Mutating a nanobody against a YlxP-like protein

The nanobody covered a stretch of beta strand on the YlxP-like protein from Bacillota, along with the neighbouring helix and two loops. All complexes were modelled, and the binding outcomes were predicted from them rather than measured.

Target sequence: MRVGILTVELFLGEAGSLKDKRRHLKSLLTRLRNRYNVSVAEVDHQGNWQRATLAVAVVSNRTAHVDESLREVVNFIAAQTALEIIGHRTEVL

Starting nanobody: EVQLVESGGGLVQPGGSLRLSCAASGFTFSSYSMSWVRQAPGKGLEWVAVIGKKGKNKDYVDSVKGRFTISRDNAKKSLYLQMNSLRAEDTAVYYCARIGKVVDLYSYVAVDVRGQGTLVTVSS

In silico complex, binder last:
């Protein structure tokens, strides 16, 4: 059994308000949950409208499946126009 | 073709100041968020500061807040880092970086292009 944890540091370089951030982030989280078999949440910077930290978790019997799933998630996040990845960290347990 | 060239590094005493510059070419500079990242001796890359396309939205790693200021001049295709109140722990190679869309899953920073870097040494 393998558990993959991806932590993603996001920057909202063109957001104008906390409401603007919340709209973009809620849309992203909903699409991730619908598209991938992962658990995802905002875990830091909730009060900062220019930043967000997301945590993503996936469980599999296969390390290759964990890597594939997290890579798809990272690429999906990276394709967003309102949010940009400035850093990330991956652990497999 | 995409090039980022850093300058302004050097040897400085603790409490001193430096201003790093980065000249960009080969892409539409105003269409990208930009970042400064650094690598201390024997350590991995660390994100330092980020600035939005218009130069309005900015953020910093906690250890440099209040001391460092990121700025950009889109007309000059240039990125800047003003570093004040320098400390020994700020010693690193500093890289100008373009925020990109392709990300290595096991990398600590998410940049698609960076320059060769400029060395900042803070030593008493």
């Amino acid at each position: 059994m393998r558990v993959g944890i991806l932590t993603v540091e996001l920057f909202l370089g063109e957001a104008g308000s906390l409401k603007d951030k919340r709209r973009h982030l809620k849309s992203l989280l909903t699409r991730l949950r619908n598209r991938y078999n992962v658990s995802v949440a905002e875990v830091d910077h909730q009060g900062n409208w220019q930043r967000a930290t997301l945590a993503v978790a996936v469980v599999s019997n296969r390390t290759a499946h964990v890597d594939e799933s997290l890579r798809e998630v990272v690429n999906f996040i990276a394709a967003q126009t309102a949010l940009e990845i400035i850093g990330h960290r991956t652990e497999v347990l | 073709e995409v090039q980022l060239v850093e300058s302004g590094g050097g040897l400085v005493q603790p409490g001193g100041s430096l201003r790093l510059s980065c000249a960009a070419s080969g892409f539409t500079f105003s269409s990208y968020s930009m970042s400064w990242v650094r690598q201390a001796p024997g350590k991995g890359l660390e994100w330092v500061a980020v600035i939005g396309k218009k130069g309005k939205n900015k953020d910093y790693v906690d250890s440099v807040k209040g001391r460092f200021t990121i700025s950009r001049d889109n007309a000059k295709k240039s990125l800047y880092l003003q570093m004040n109140s320098l400390r020994a722990e700020d010693t690193a190679v500093y890289y100008c970086a373009r925020i990109g869309k392709v990300v290595d899953l096991y990398s600590y920073v998410a940049v698609d292009v960076r320059g060769q870097g400029t060395l900042v040494t803070v030593s008493s």

Numbering is sequential along each chain and follows no antibody scheme. At the start, the nanobody's CDR3 loop ran along target I85 to T90 and reached the helix, while CDR2 met target F11 to A15, Q50 and R51. Each candidate was made from the best design so far, called the parent, and compared with it.

The first candidate combined V50M, V103N and V109Y. V50 had rested against target F11 and I86, V103 against V74 and H88, and V109 had skimmed the strand. The models suggested poorer binding. M50 kept the same partners and Y109 stayed marginal, while N103 traded its packing for a backbone hydrogen bond to target R71. Losing nonpolar contact with the helix may have contributed.

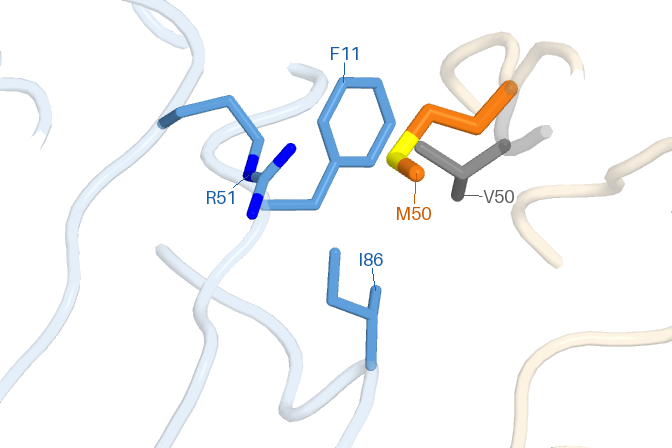
V50M beside target F11, R51 and I86, with the old side chain gray, the new one orange and target residues blue. Here and below, any dashes link polar atoms that lie close in one sampled model; the text goes by what most predictions agree on, which may be fewer bonds.

Next came V50L, G52T and L105Y. V50 had touched target F11 and I86, G52 had grazed F11, G13 and E14, and L105 had bridged the helix and strand. The mutations were expected to weaken the complex greatly. No reliable pose emerged, so contacts could not explain why.

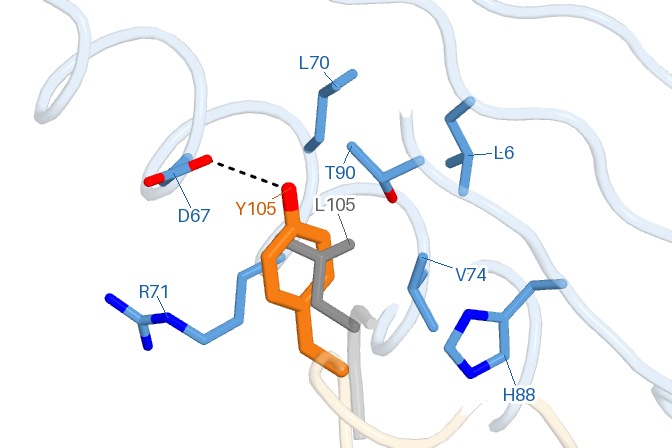
L105Y among target L6, D67, L70, R71, V74, H88 and T90.

V50F, D59H and S107N replaced the valine on target F11 and I86, an aspartate salt-bridged to target R51, and a serine with a backbone hydrogen bond to target H88. Predicted affinity fell far below the parent's. The nanobody could not be placed with confidence, leaving crowding and the lost negative charge as guesses.

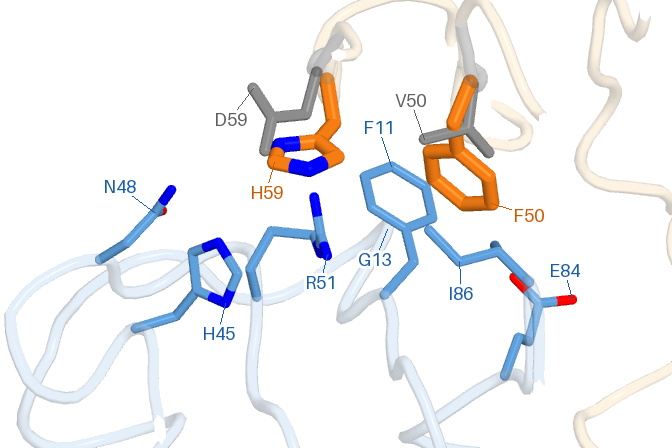
D59H and V50F laid onto the parent's pose, with target F11, G13, N48, R51 and I86.

Y108L and V109I altered neighbours in CDR3. Y108 had paired backbones with target H88 and leaned on R89, whereas V109 made only glancing contact. Predicted affinity stayed about the same, and the parent was kept. L108 hardly reached the strand, I109 had no lasting contact, and binder A110 lost its backbone bond to target I86. The contacts did not explain this tolerance.

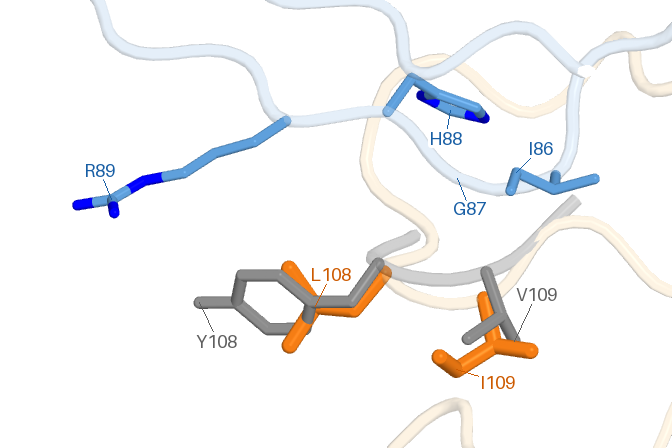
Y108L and V109I along target I86, G87, H88 and R89.

G52E and S107N changed the glycine close to target F11, G13 and E14 and the serine bonded to target H88. The pair weakened modelled affinity. E52 lay against target F11 and G13, but binder N57 lost its hold on target F11, L12 and A15, and N107 made no steady contact. Glutamate may have displaced N57 by filling space that glycine left open.

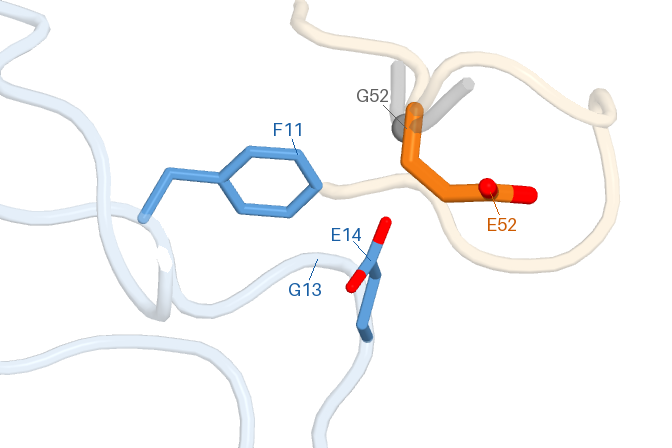
G52E beside target F11, G13 and E14.

V50F was then paired with V109N, replacing one valine seated on target F11 and I86 and another brushing the strand. The computation suggested much poorer binding and gave no dependable pose. Both F50 candidates had fared this way, hinting that the ring was too large, though neither isolated it.

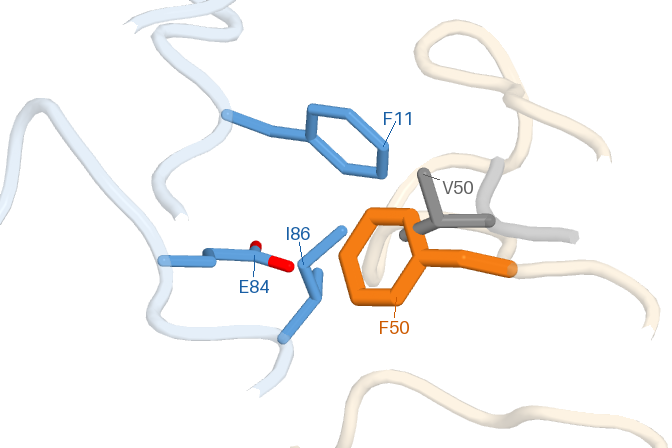
V50F near target F11, E84 and I86.

L105F, S107R and Y108E came together. L105 had touched target D67, L70, R71 and T90, Y108 had touched R89, and all three old residues had backbone bonds to target H88. The set was expected to strengthen the complex and became the parent. F105 lay on target L70, R71, V74 and T90, R107 and E108 kept their backbone bonds, and binder V103 gained target A78. The ring may have covered the helix's nonpolar surface better, and glutamate may have complemented positively charged target R89, but their effects were not separated.

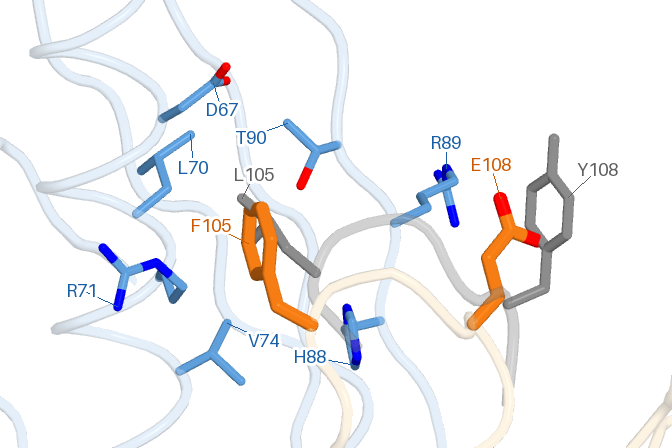
L105F and Y108E with target D67, L70, R71, V74, H88, R89 and T90.

V50I enlarged the valine on target F11 and I86, while E108Y restored tyrosine against target H88 and R89. Predicted affinity dropped sharply from the parent's. Both positions kept their partners, so the contacts offered no explanation. A tight fit at binder position 50 or the lost charge beside target R89 could have been responsible.

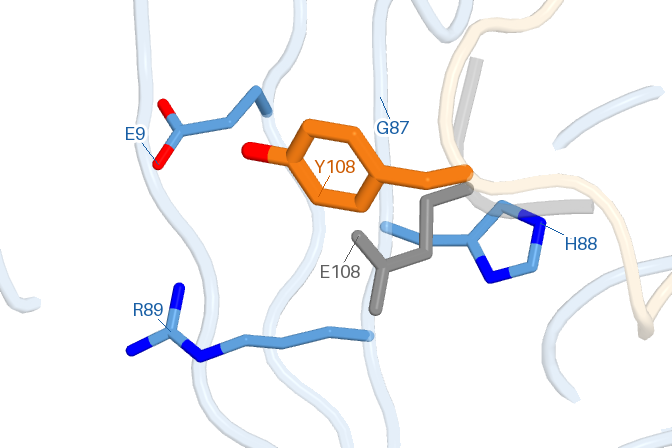
E108Y near target E9, G87, H88 and R89.

I99K and A110M followed. I99 had rested on target E84, and A110 had sat against I85 and I86, pairing backbones with the latter. Predicted affinity went far down. K99 hydrogen-bonded to the backbone of target I85, while M110 touched H88 and lost the pairing. The longer side chains probably disturbed how CDR3 lay along the strand.

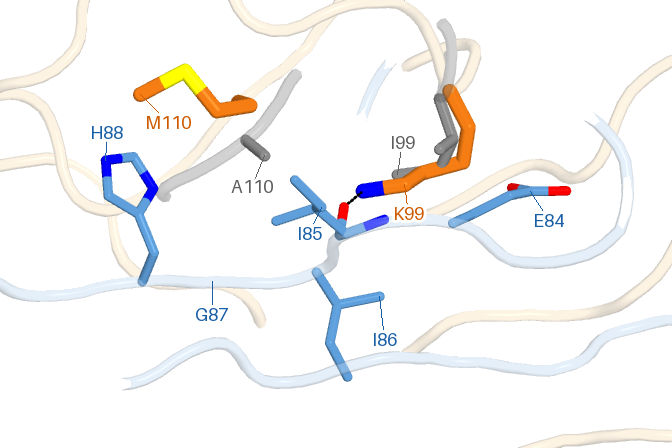
A110M and I99K along target E84 to H88.

K53R and K58R exchanged lysines whose backbones bonded to target E14 and Q50, respectively. They left computed affinity essentially as it was and were not carried forward. The arginines kept the same contacts, plausibly because both charge and backbone were preserved.

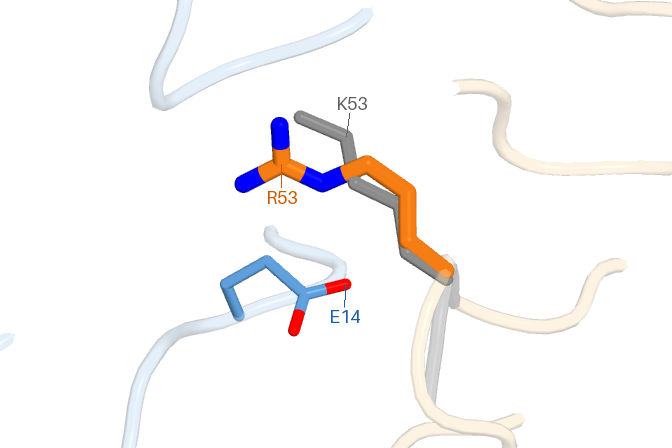
K53R beside target E14.

I99L alone reshaped the side chain lying on target E84. The models suggested better binding, and this candidate became the parent. L99 still touched E84, and binder F105 lost contact with target T90, so the contacts did not account for the gain. Leucine's different branching may simply have fitted more comfortably.

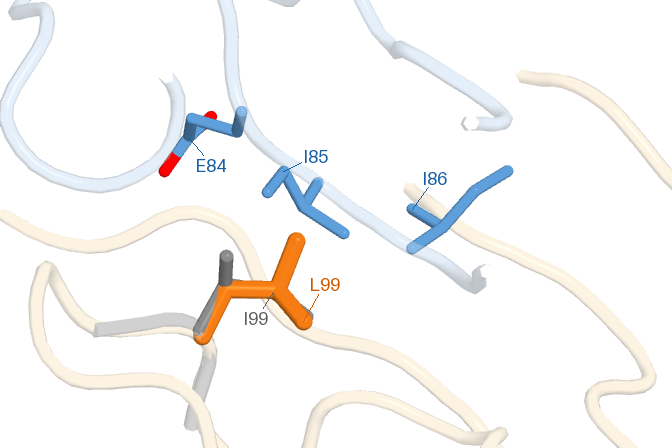
I99L with target E84, I85 and I86.

D104R reversed the charge of a residue whose backbone bonded to target H88. It was expected to weaken the complex. R104 had no steady partner, and binder V103 and F105 lost helix contacts, the former with target V74 and the latter with L70 and R71. Aspartate may have supported the loop shape that presented these neighbours.

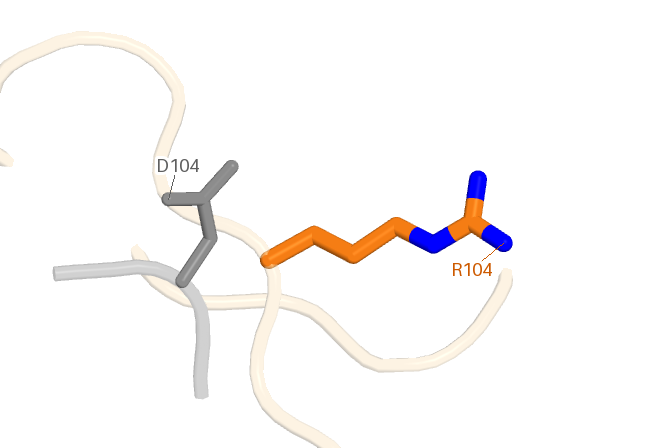
D104R, with no target residue close enough to draw.

Y106L replaced a tyrosine that only grazed target R71 in the parent. Modelled affinity diminished. L106 made no lasting target contact, a small change that explained little. Tyrosine's ring or hydroxyl may have helped steady the loop beside the helix.

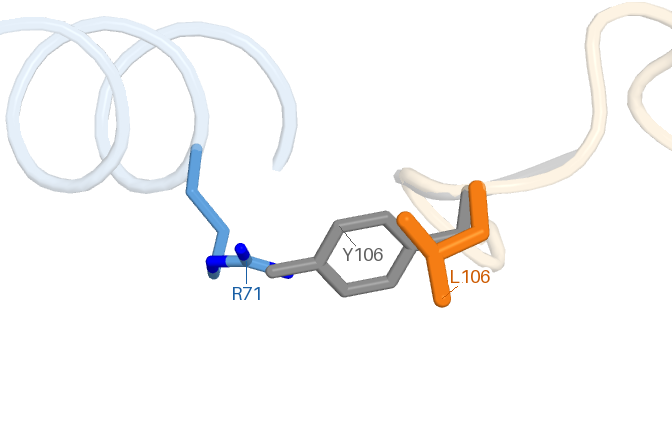
Y106L near target R71.

R107L and A110F altered residues with backbone bonds to target H88 and I86, respectively. Predicted affinity went down. L107 lost its bond, whereas F110 kept its own and touched target I85 and H88, and binder V103 lost contact with I85. As with methionine, bulk at binder position 110 was a possible cause, though neither substitution was tested alone.

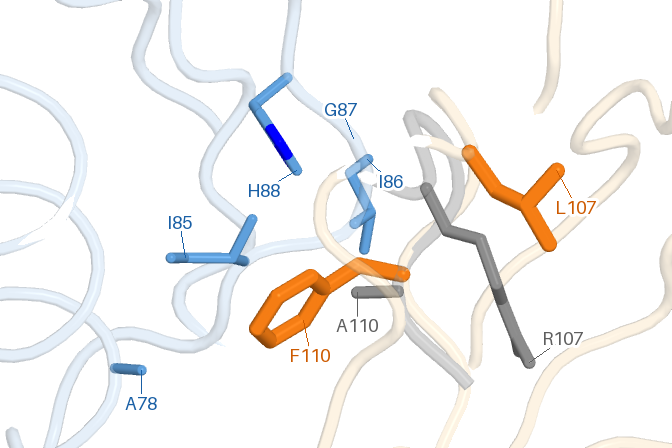
A110F and R107L with target A78, I85, I86, G87 and H88.

S31D changed a CDR1 serine that had no regular target contact. It left predicted affinity about level, and the parent stayed. D31 also found no partner, which probably explained the indifference.

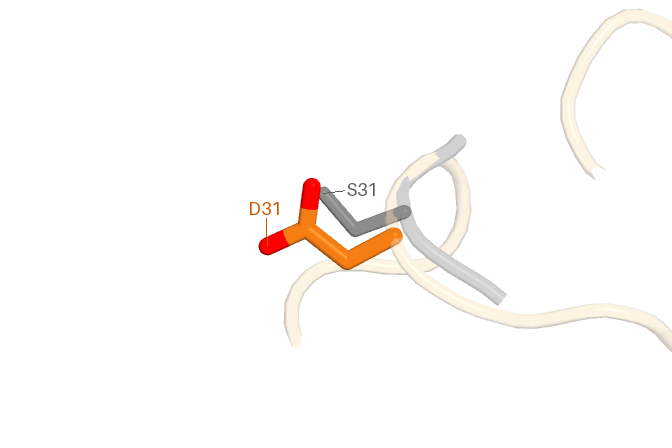
S31D, with no target residue near enough to show.

N57D and D59L changed CDR2. N57 had hydrogen-bonded to the backbone of target L12, G13 and A15, and D59 had formed the salt bridge with R51. The computation suggested far poorer binding. D57 bonded to target Q50 instead, L59 touched F11, Q50 and R51 without a salt bridge, and binder K53 and K58 lost their contacts. Aspartate lacks asparagine's hydrogen-bond donor and leucine has no charge, so either could have unsettled this polar network.

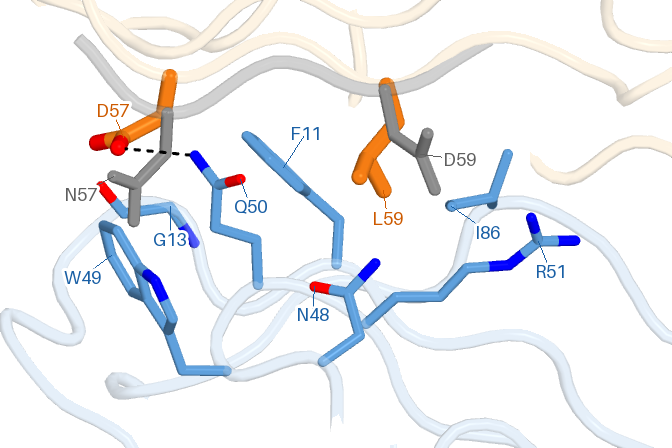
N57D and D59L among target F11, G13, N48, W49, Q50, R51 and I86.

V102I and V111F enlarged two CDR3 valines, neither in steady contact with the target. They were expected to strengthen the complex and were kept. Neither new residue gained a lasting contact, and binder V103 lost target V74. The contacts left the improvement unexplained, although better packing within the nanobody was one possibility.

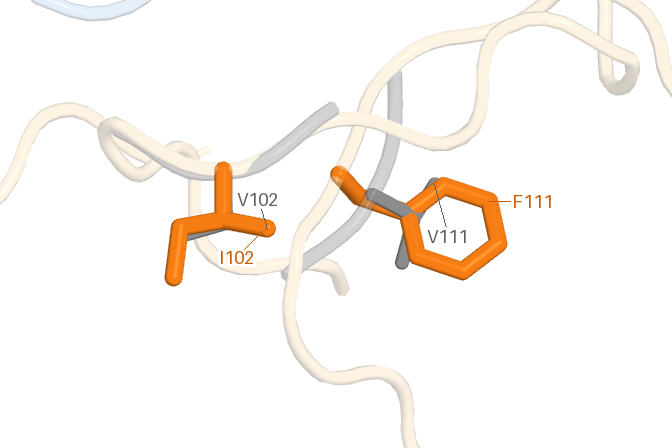
V102I and V111F, with no target residue close enough to draw.

That candidate was the best overall, carrying I99L, V102I, L105F, S107R, Y108E and V111F. It was predicted to bind far better than the starting nanobody, and its interface was modelled with confidence.

Final nanobody: EVQLVESGGGLVQPGGSLRLSCAASGFTFSSYSMSWVRQAPGKGLEWVAVIGKKGKNKDYVDSVKGRFTISRDNAKKSLYLQMNSLRAEDTAVYYCARLGKIVDFYREVAFDVRGQGTLVTVSS

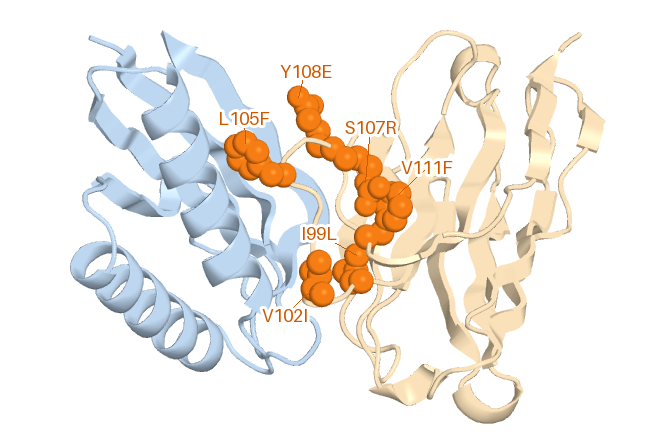
The final complex, with the target pale blue, the binder pale orange and side chains differing from the start as orange spheres.

Overall, the predictions favored a CDR3 held to target I86 and H88 by backbone hydrogen bonds from binder positions 104, 107, 108 and 110. Single mutations supported leucine over isoleucine at 99, aspartate over arginine at 104 and tyrosine over leucine at 106. Aromatic F105 on the target helix, R107, and acidic E108 beside target R89 were favored as a group, as were the larger nonpolar I102 and F111 away from the target.

In CDR2, the predictions favored a compact V50 against target F11 and I86, glycine at 52, the N57 amide facing the target's loop backbone, and acidic D59 opposite target R51. On the evidence of combined mutations, they argued against adding bulk at binder positions 50, 52 or 110, and against giving up the hydrogen-bond donor at 57 or the negative charge at 59.